# Residue swaps at the interface between an antibody Fv and ENY2

The target was the transcription and mRNA export factor ENY2 from the fern *Ceratopteris richardii*.

Target sequence: MRASVNRPPTPDGDEEKAAEPTLQEIINIKLIESGEKEKLKELLRERLIECGWKDEMKGYCRALTRKRGRADVTLDELIRTITPKGRSSVPDSVKAELLQRIRSFLLSAAL

Starting antibody Fv, heavy chain (HC) and light chain (LC), each numbered sequentially: VH: EVQLVQSGAEVKKPGASVKVSCKASGYTFTDYVMHWVRQAPGQGLEWMGRIVPRSGITNYAQKFQGRVTMTRDTSISTAYMELSRLRSDDTAVYYCARDYGDYWGQGTLVTVSS VL: QSVLTQPPSVSEAPRQRVTISCSGSSSNIGDFSVHWYQQLPGKAPKLLIYYTDYRSAGVSDRFSGSKSGTSASLAISGLQSEDEADYYCAAYDYSSSERVFGGGTKLTVL

Predicted structure:
Amino acid sequence: MRASVNRPPTPDGDEEKAAEPTLQEIINIKLIESGEKEKLKELLRERLIECGWKDEMKGYCRALTRKRGRADVTLDELIRTITPKGRSSVPDSVKAELLQRIRSFLLSAAL
Amino acid sequence: EVQLVQSGAEVKKPGASVKVSCKASGYTFTDYVMHWVRQAPGQGLEWMGRIVPRSGITNYAQKFQGRVTMTRDTSISTAYMELSRLRSDDTAVYYCARDYGDYWGQGTLVTVSS
Amino acid sequence: QSVLTQPPSVSEAPRQRVTISCSGSSSNIGDFSVHWYQQLPGKAPKLLIYYTDYRSAGVSDRFSGSKSGTSASLAISGLQSEDEADYYCAAYDYSSSERVFGGGTKLTVL
């Protein structure tokens, strides 16, 4: 169903936003099409294991399970509780490394 | 400039303990994992374990479990490795290494002899 | 015995190319990147290659890394006398949750 595509354009920015991909979307497509996104995902996985992030999350999961009791915690509840902690616990050095590699990829793609 | 400077050489008798220090400078100490790796004379590299400086969480190689303790003092950007109940085959150079080994300390020779 | 297997030594003439192999398993090289270190006599190891094929800062493009399946390779082209050293591979092994090293390879430039 393409009903949203058929809406008349407004004079300002709605049609431009609806018709043109954002910079973020363009970068994501380039990463996907080149295979670089999968390479970056594997790098991130390895970095998180190596920097101790996985061990820290295991400790956090065990602490939550003890406080609430195993019978009172479902897998879905554990995932929802852990996810914000997981994101905030990624070391800045890991984030900086990923950004540097994305930057290097984009510079090489412009060549 | 990133530097890892280790404590000096030590001579120990069997049964004693040794504690090697590794002082980090030139980077944010709590952002990077610290590994400990040893090398017996004429032998290869042997991983001992690692510590996450921000949390103090450790992971030790099974071979050293129960004999090794890794700690840190974040106020002076220093990691420590303590090995207890020393044996003659613990004679080695002990290295600290950051993360996947992009920087290494100069090494600390520990000699265990009766 | 080391978990990763390297030849104990390799040799080759100056200006030629040599390859150092590193054999592992599905629990390490099969799923994880390989790092390579150069160790000159009496010195600490120095990172050459990390995450399989990225060169460390200041490392000549004569050094390159790759992997296929459960094996990895370090290639050194344009061999020079200063390349004589011991070379180690390393990877994470998820079955033991440890970082594992190869036994090391002594490179001689004849």

None of the antibodies described here was made or tested in a laboratory; the structures, the contacts and the effects on binding are all computed predictions.

## The first light-chain loops and the heavy-chain H1 loop

The first variant carried a single swap in CDR-L1, D to E at LC position 31. In the starting design, the backbone of D31 hydrogen-bonded to the target's R45. The swap was predicted to leave binding about level, and the starting design remained the incumbent. E31 formed a salt bridge with R45 in place of the backbone hydrogen bond. One contact had probably been exchanged for another of similar worth.

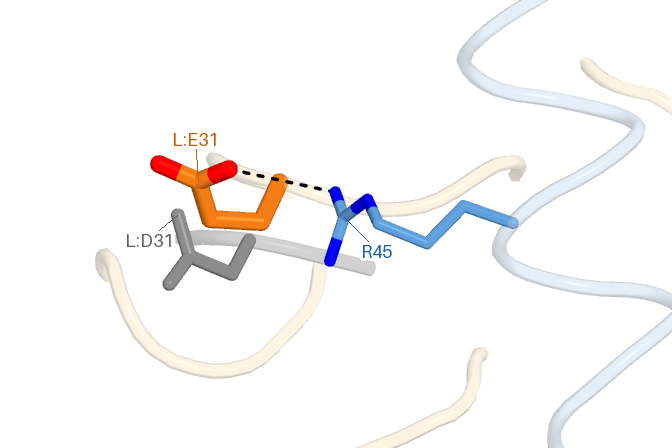
Close-up of D to E at LC position 31, with the old side chain in gray, the new one in orange and the target's R45 in blue. The close-ups each come from a single predicted structure, whose polar contacts are dashed; some don't hold up in repeat predictions, and the text doesn't count them.

Next door in the same loop, the second variant changed F to Y at LC position 32. F32 had rested against the target's R45, E46 and I49. The calculation again saw no clear difference, so the incumbent stayed. Y32 kept all three contacts and added a hydrogen bond to R45, while LC Y50 gained a hydrogen bond and packing against R101. The contacts do not explain why these additions brought no predicted benefit.

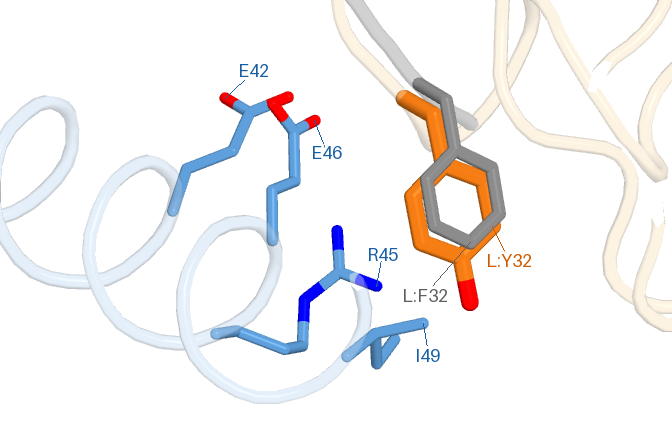
Close-up of F to Y at LC position 32, with the target's E42, R45, E46 and I49.

The third variant combined two swaps: V to R at HC position 33, in CDR-H1, and D to S at LC position 31. V33 had packed against the target's C51, and the backbone of LC D31 had hydrogen-bonded to R45. Together the swaps were predicted to diminish binding, and the incumbent was kept. Neither new residue was placed with confidence. A long, charged arginine may have suited the space beside C51 poorly, but the pair does not show which swap did the harm.

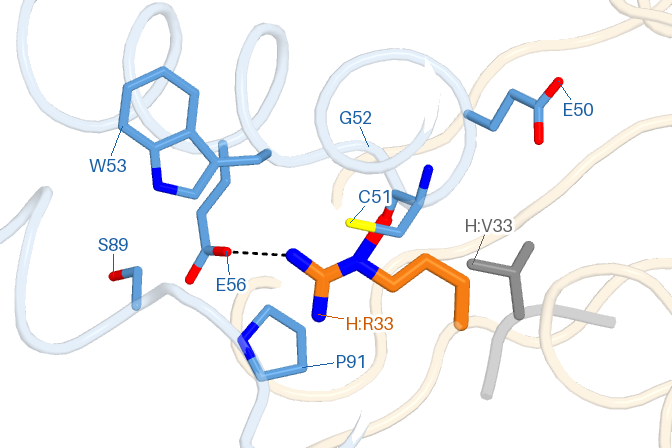
Close-up of V to R at HC position 33, with target residues including E50, C51, G52 and E56.

The fourth variant returned to LC position 31 alone, with D to Q. The residue being replaced still held R45 through its backbone. The swap was expected neither to help nor to hurt, and the incumbent was unchanged. Q31 made the same backbone hydrogen bond to R45. Since that contact does not depend on the side chain, the loss of the acid probably mattered little.

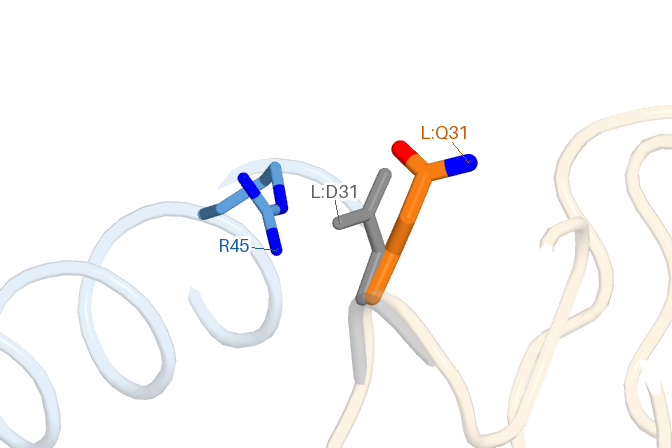
Close-up of D to Q at LC position 31, with the old binder laid onto the new pose and the target's R45 shown.

In CDR-L2, the fifth variant changed Y to Q at LC position 54. Y54 had lain against the target's K39 and R101. Binding was predicted to be much the same, and the incumbent held its place. Q54 kept only a marginal contact with R101, and the neighboring LC D53 lost its salt bridge with K39. Such losses might have been expected to cost something; the contacts do not explain why they did not.

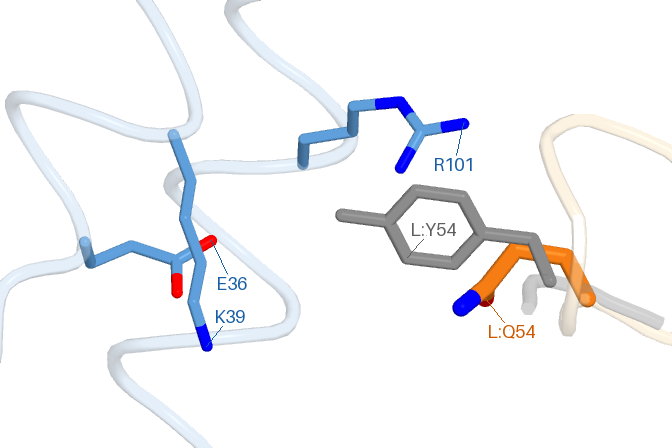
Close-up of Y to Q at LC position 54, with the target's E36, K39 and R101.

The sixth variant placed an acid in CDR-H1, Y to D at HC position 32. Y32 had packed against the target's S93. This variant was predicted to bind worse and was not carried forward. D32 had no reliably placed contact. The likely reason is the loss of the large aromatic side chain, which the smaller, charged aspartate could not replace.

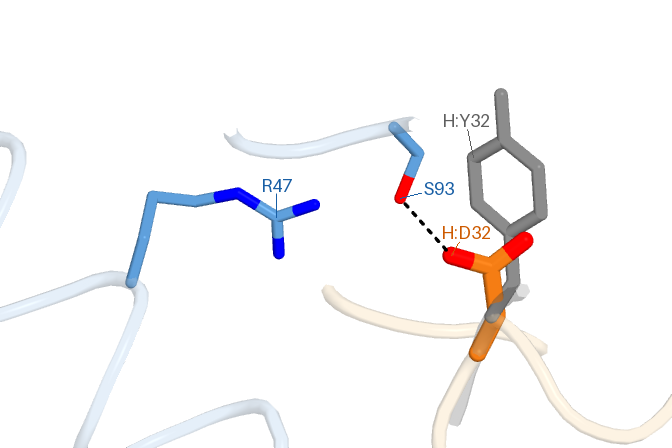
Close-up of Y to D at HC position 32, with the target's R47 and S93.

## The heavy-chain H3 loop and the light-chain residues beside it

The seventh variant changed Y to R at HC position 100, in CDR-H3. Y100 had made only slight contact with the target's R47, E50 and E97. The swap was predicted to boost binding, and the variant became the new incumbent. R100 formed a salt bridge with E97, although it also sat near the like charge of R47, and LC D53 lost its salt bridge with K39. The attraction between arginine and glutamate probably outweighed these costs.

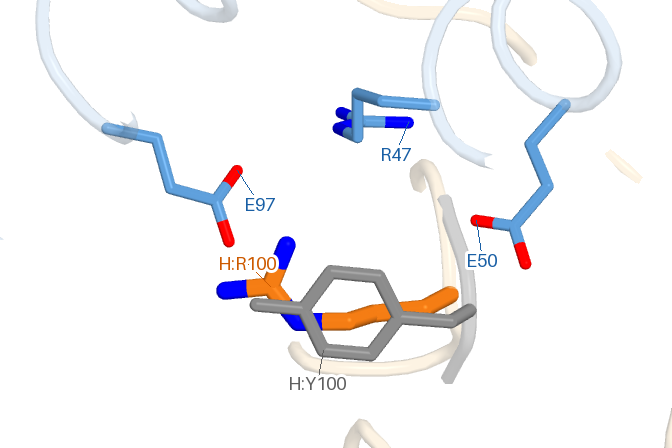
Close-up of Y to R at HC position 100, with the target's R47, E50 and E97.

Two light-chain swaps made up the eighth variant: S to T at position 33, in CDR-L1, and Y to R at position 50, in the framework. S33 had hydrogen-bonded to the target's E46 through both backbone and side chain, while Y50 had only grazed E97. The pair was disfavored by the calculation, and the incumbent stayed. T33 kept both hydrogen bonds and packed against E46. R50 formed a salt bridge with E97, and LC Y51 packed there too but lost its hydrogen bond to the target's E50. HC D31 now lay near the like charge of D92. With HC R100 already paired to E97, a second arginine there may have been redundant; the two swaps were not separated.

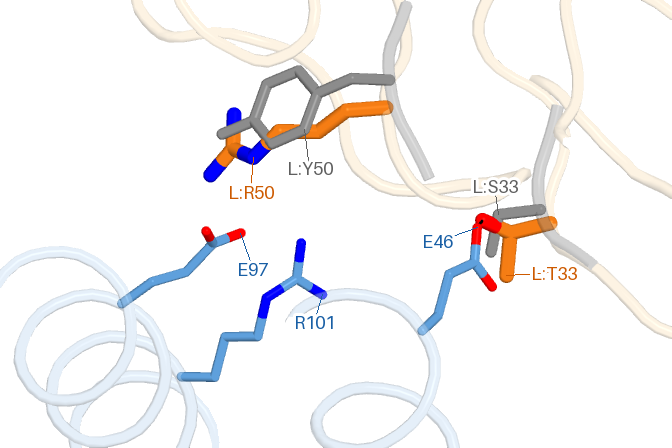
Close-up of S to T at LC position 33 and Y to R at LC position 50, with the target's E46, E97 and R101.

The ninth variant paired Y to E at LC position 50 with R to Q at LC position 99, in CDR-L3. Y50 had touched E97 only lightly, whereas R99 had formed a salt bridge with the target's E50. Predicted binding was about even with the incumbent, which was retained. The new glutamate formed a salt bridge with R101 but sat near the like charge of E97. Q99 held no steady contact, and LC D53 regained its salt bridge with K39. These gains and losses may have cancelled out.

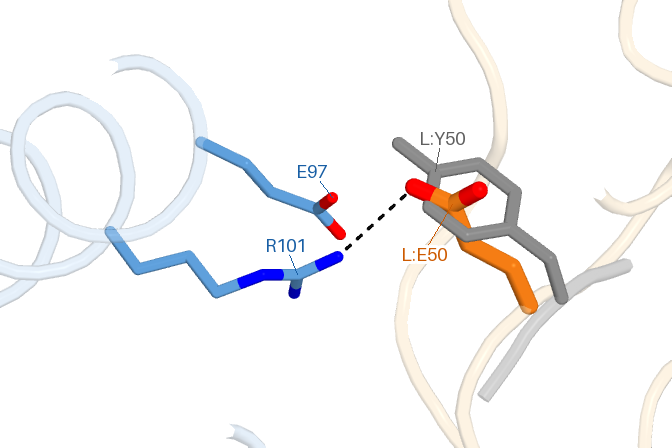
Close-up of Y to E at LC position 50, with the target's E97 and R101.

## The H2 loop and the surrounding loops

The tenth variant changed I to T at HC position 57, in CDR-H2. I57 had packed against the target's D55 and E56. The swap was expected to hurt, and the incumbent was kept. T57 held no steady contact with the target, and HC D31 came near the like charge of D92. The smaller side chain had probably given up useful contact with D55 and E56.

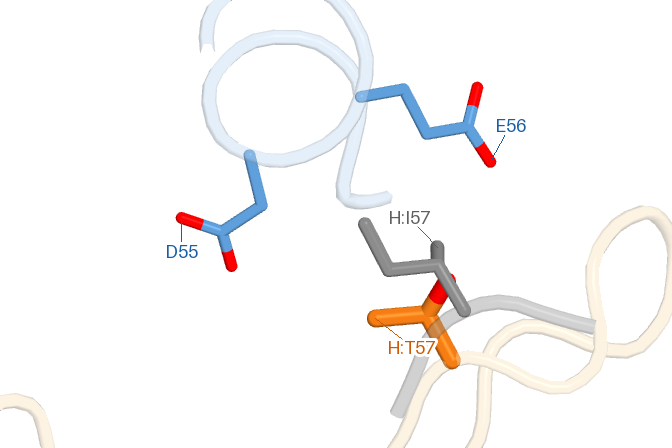
Close-up of I to T at HC position 57, with the target's D55 and E56.

The eleventh variant tried D to E at LC position 31 again, now beside HC R100. In this incumbent, D31 had only a weak contact with R45. The calculation favored neither version, and the incumbent remained. E31 once more formed a salt bridge with R45. An exposed salt bridge can contribute little, which may be the case here.

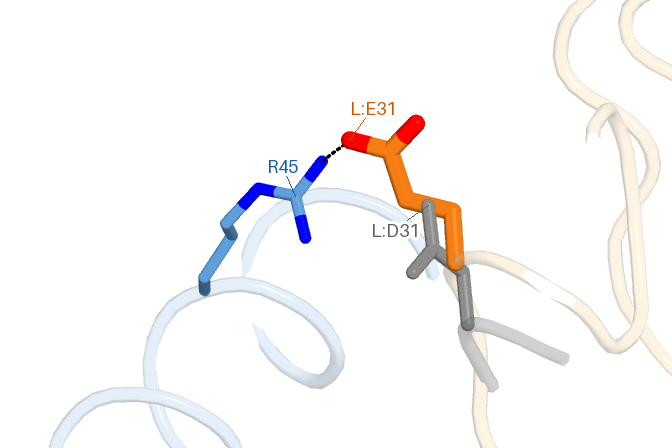
Close-up of D to E at LC position 31 in the later design, with the target's R45.

The twelfth variant removed one hydroxyl, Y to F at LC position 54. Y54 had both packed against and hydrogen-bonded to the target's R101. No real change in binding was predicted, and the incumbent stood. F54 kept the packing and lost the hydrogen bond, which suggests that the hydroxyl had added little.

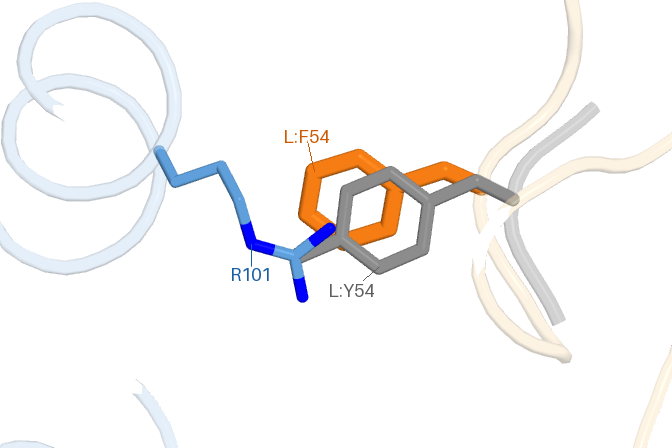
Close-up of Y to F at LC position 54, with the target's R101.

The thirteenth variant joined R to W at HC position 100 with R to T at LC position 99. HC R100 had bridged to E97 while lying near R47, and LC R99 had bridged to the target's E50. The pair was predicted to bind far worse, so the incumbent was retained. Neither W100 nor T99 was placed with confidence. The loss of two positive charges that had faced acids is the probable cause, though the shares of the two swaps cannot be told apart.

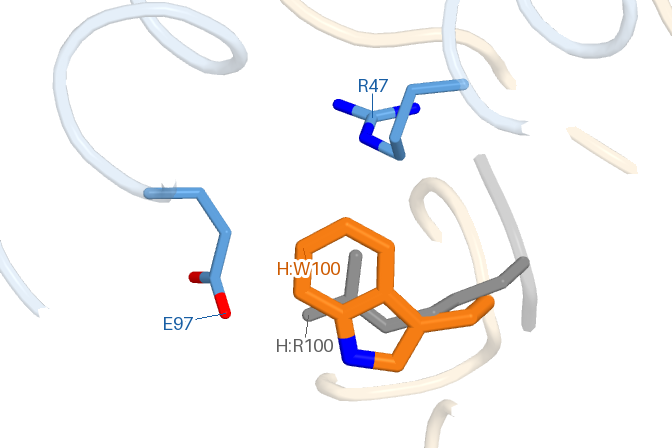
Close-up of R to W at HC position 100, with the target's R47 and E97.

In CDR-L3, the fourteenth variant changed Y to R at LC position 92. Y92 had packed against the target's I49. The swap was predicted to diminish binding and was not adopted. R92 still packed against I49, and LC D53 regained its salt bridge with K39, but HC S55 lost its hydrogen bond to E56. A charged arginine is probably a poorer partner for the greasy isoleucine than an aromatic ring.

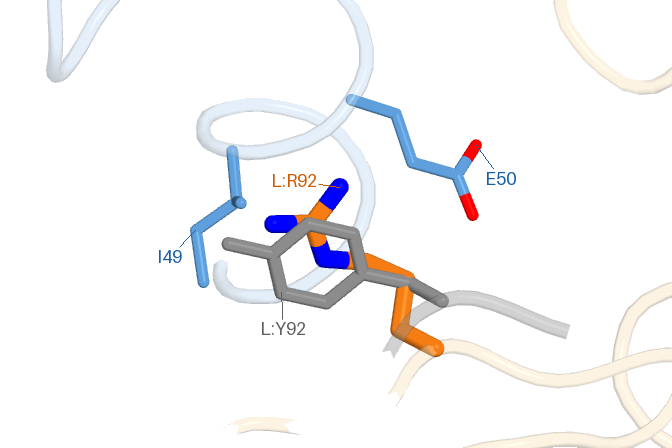
Close-up of Y to R at LC position 92, with the target's I49 and E50.

The fifteenth variant changed I to N at HC position 57 and R to Y at HC position 100, the latter restoring the starting residue. I57 had packed against D55 and E56, and R100 had bridged to E97 near R47. Together the swaps were expected to hurt binding badly, and the incumbent stayed. N57 had no steady contact, and Y100 merely packed against E97. Salt bridges from LC D31 to R45 and LC D53 to K39 appeared, but HC R50 lost its own with D55, HC S55 and LC Y51 lost hydrogen bonds to E56 and E50, and HC D31 neared D92. Losing the charge pairing with E97 probably contributed, but the pair leaves its share unknown.

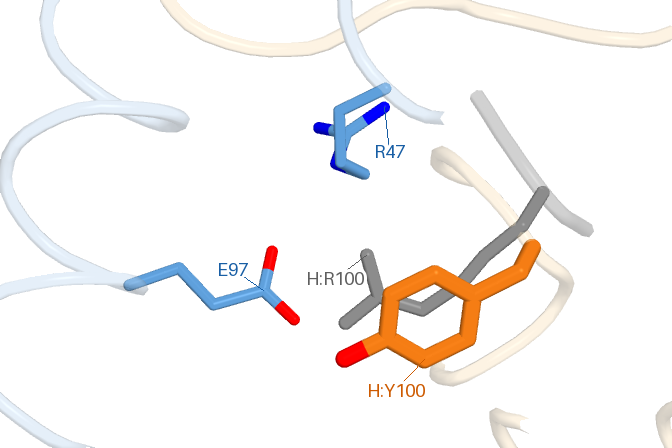
Close-up of R to Y at HC position 100, with the target's R47 and E97.

The sixteenth variant kept HC R100 and joined I to N at HC position 57 with N to R at HC position 59. I57 had packed against D55 and E56; N59 had made slight contact with D55. Predicted binding was indistinguishable from that of the incumbent, which was kept. N57 now packed against and hydrogen-bonded to E56, R59 formed a salt bridge with D55, and LC D53 bridged to K39. Why this richer set of contacts earned no predicted advantage is not clear from the contacts.

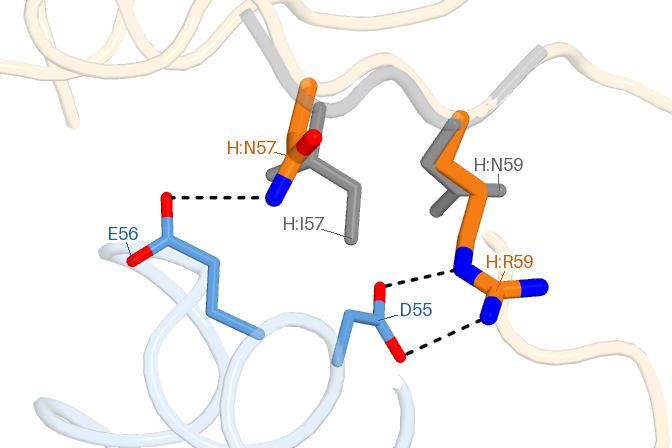
Close-up of I to N at HC position 57 and N to R at HC position 59, with the target's D55 and E56.

## The H1, H2 and H3 loops around E50

The seventeenth variant combined V to S at HC position 33 with I to T at HC position 57. V33 had packed against C51, and I57 against D55 and E56. The pair was favored by the calculation and became the new incumbent. S33 kept its contact with C51 and its side chain hydrogen-bonded to the backbone of the target's E50, as did that of HC H35. T57 kept both of its predecessor's contacts, HC R50 packed against G52, and HC D31 lay near D92. A small polar residue at position 33 probably suited the exposed backbone, but the gain belongs to the pair.

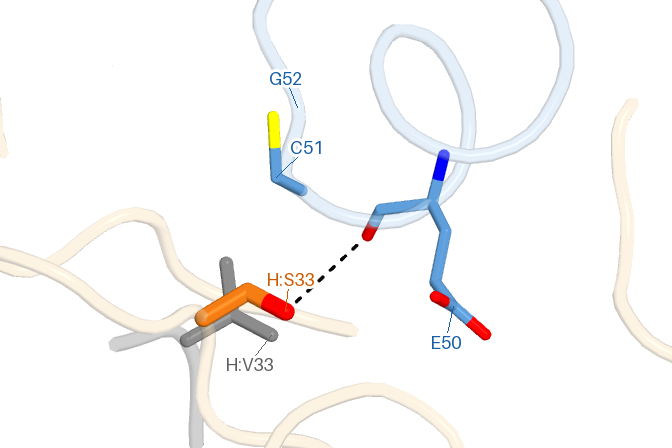
Close-up of V to S at HC position 33, with the target's E50, C51 and G52.

The eighteenth variant changed D to S at HC position 99, in CDR-H3. D99 had formed a salt bridge with R47 but also sat near the like charge of the target's E50. The swap was predicted to bind better and replaced the incumbent. S99 hydrogen-bonded to E50, and the whole binder shifted on the target. HC D31 moved away from D92, with its backbone hydrogen-bonding to R47 and its side chain to S93, and it packed against P91; HC Y32 left S93. Relief of the repulsion between D99 and E50 is a likely reason.

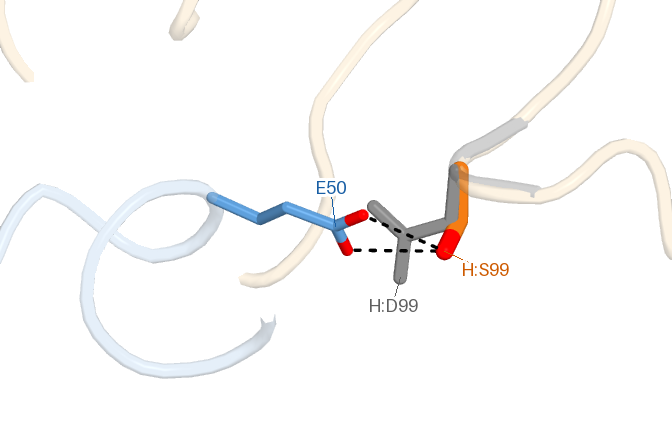
Close-up of D to S at HC position 99, with the old binder laid onto the new pose and the target's E50 shown.

This last incumbent was the best design overall, predicted to bind far better than the starting antibody. It carried V33S, I57T, D99S and Y100R, all in HC.

Final design: VH: EVQLVQSGAEVKKPGASVKVSCKASGYTFTDYSMHWVRQAPGQGLEWMGRIVPRSGTTNYAQKFQGRVTMTRDTSISTAYMELSRLRSDDTAVYYCARSRGDYWGQGTLVTVSS VL: QSVLTQPPSVSEAPRQRVTISCSGSSSNIGDFSVHWYQQLPGKAPKLLIYYTDYRSAGVSDRFSGSKSGTSASLAISGLQSEDEADYYCAAYDYSSSERVFGGGTKLTVL

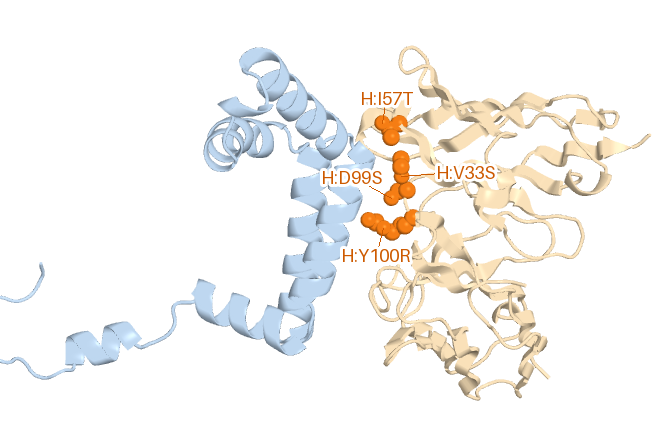
The whole final complex, with the target in pale blue, the binder in pale orange and the side chains that differ from the start as orange spheres.

## What this target wants from a binder

The predictions favor a binder that answers the acids of ENY2 with positive or neutral polar side chains. The clearest case was HC position 100, where arginine alone improved on tyrosine by pairing with E97. Tryptophan and tyrosine there were both strongly disfavored later, though each came with a second swap. At HC position 99, near E50, serine was favored over aspartate, so an acid is best avoided there.

HC position 33 appeared to want a small side chain. Serine was favored and arginine disfavored, but both were tested only in pairs. At HC position 57, what seemed to matter was keeping contact with D55 and E56: threonine hurt alone when it lost that contact, yet belonged to a favored pair when it kept it. HC position 32 called for an aromatic residue rather than an acid, and LC position 92, against I49, for tyrosine rather than arginine.

LC positions 31, 32 and 54 were tolerant, since every swap made there alone left predicted binding about level. They offer room for changes made for other reasons. LC positions 33, 50 and 99 remain unresolved, because they were changed only in combination.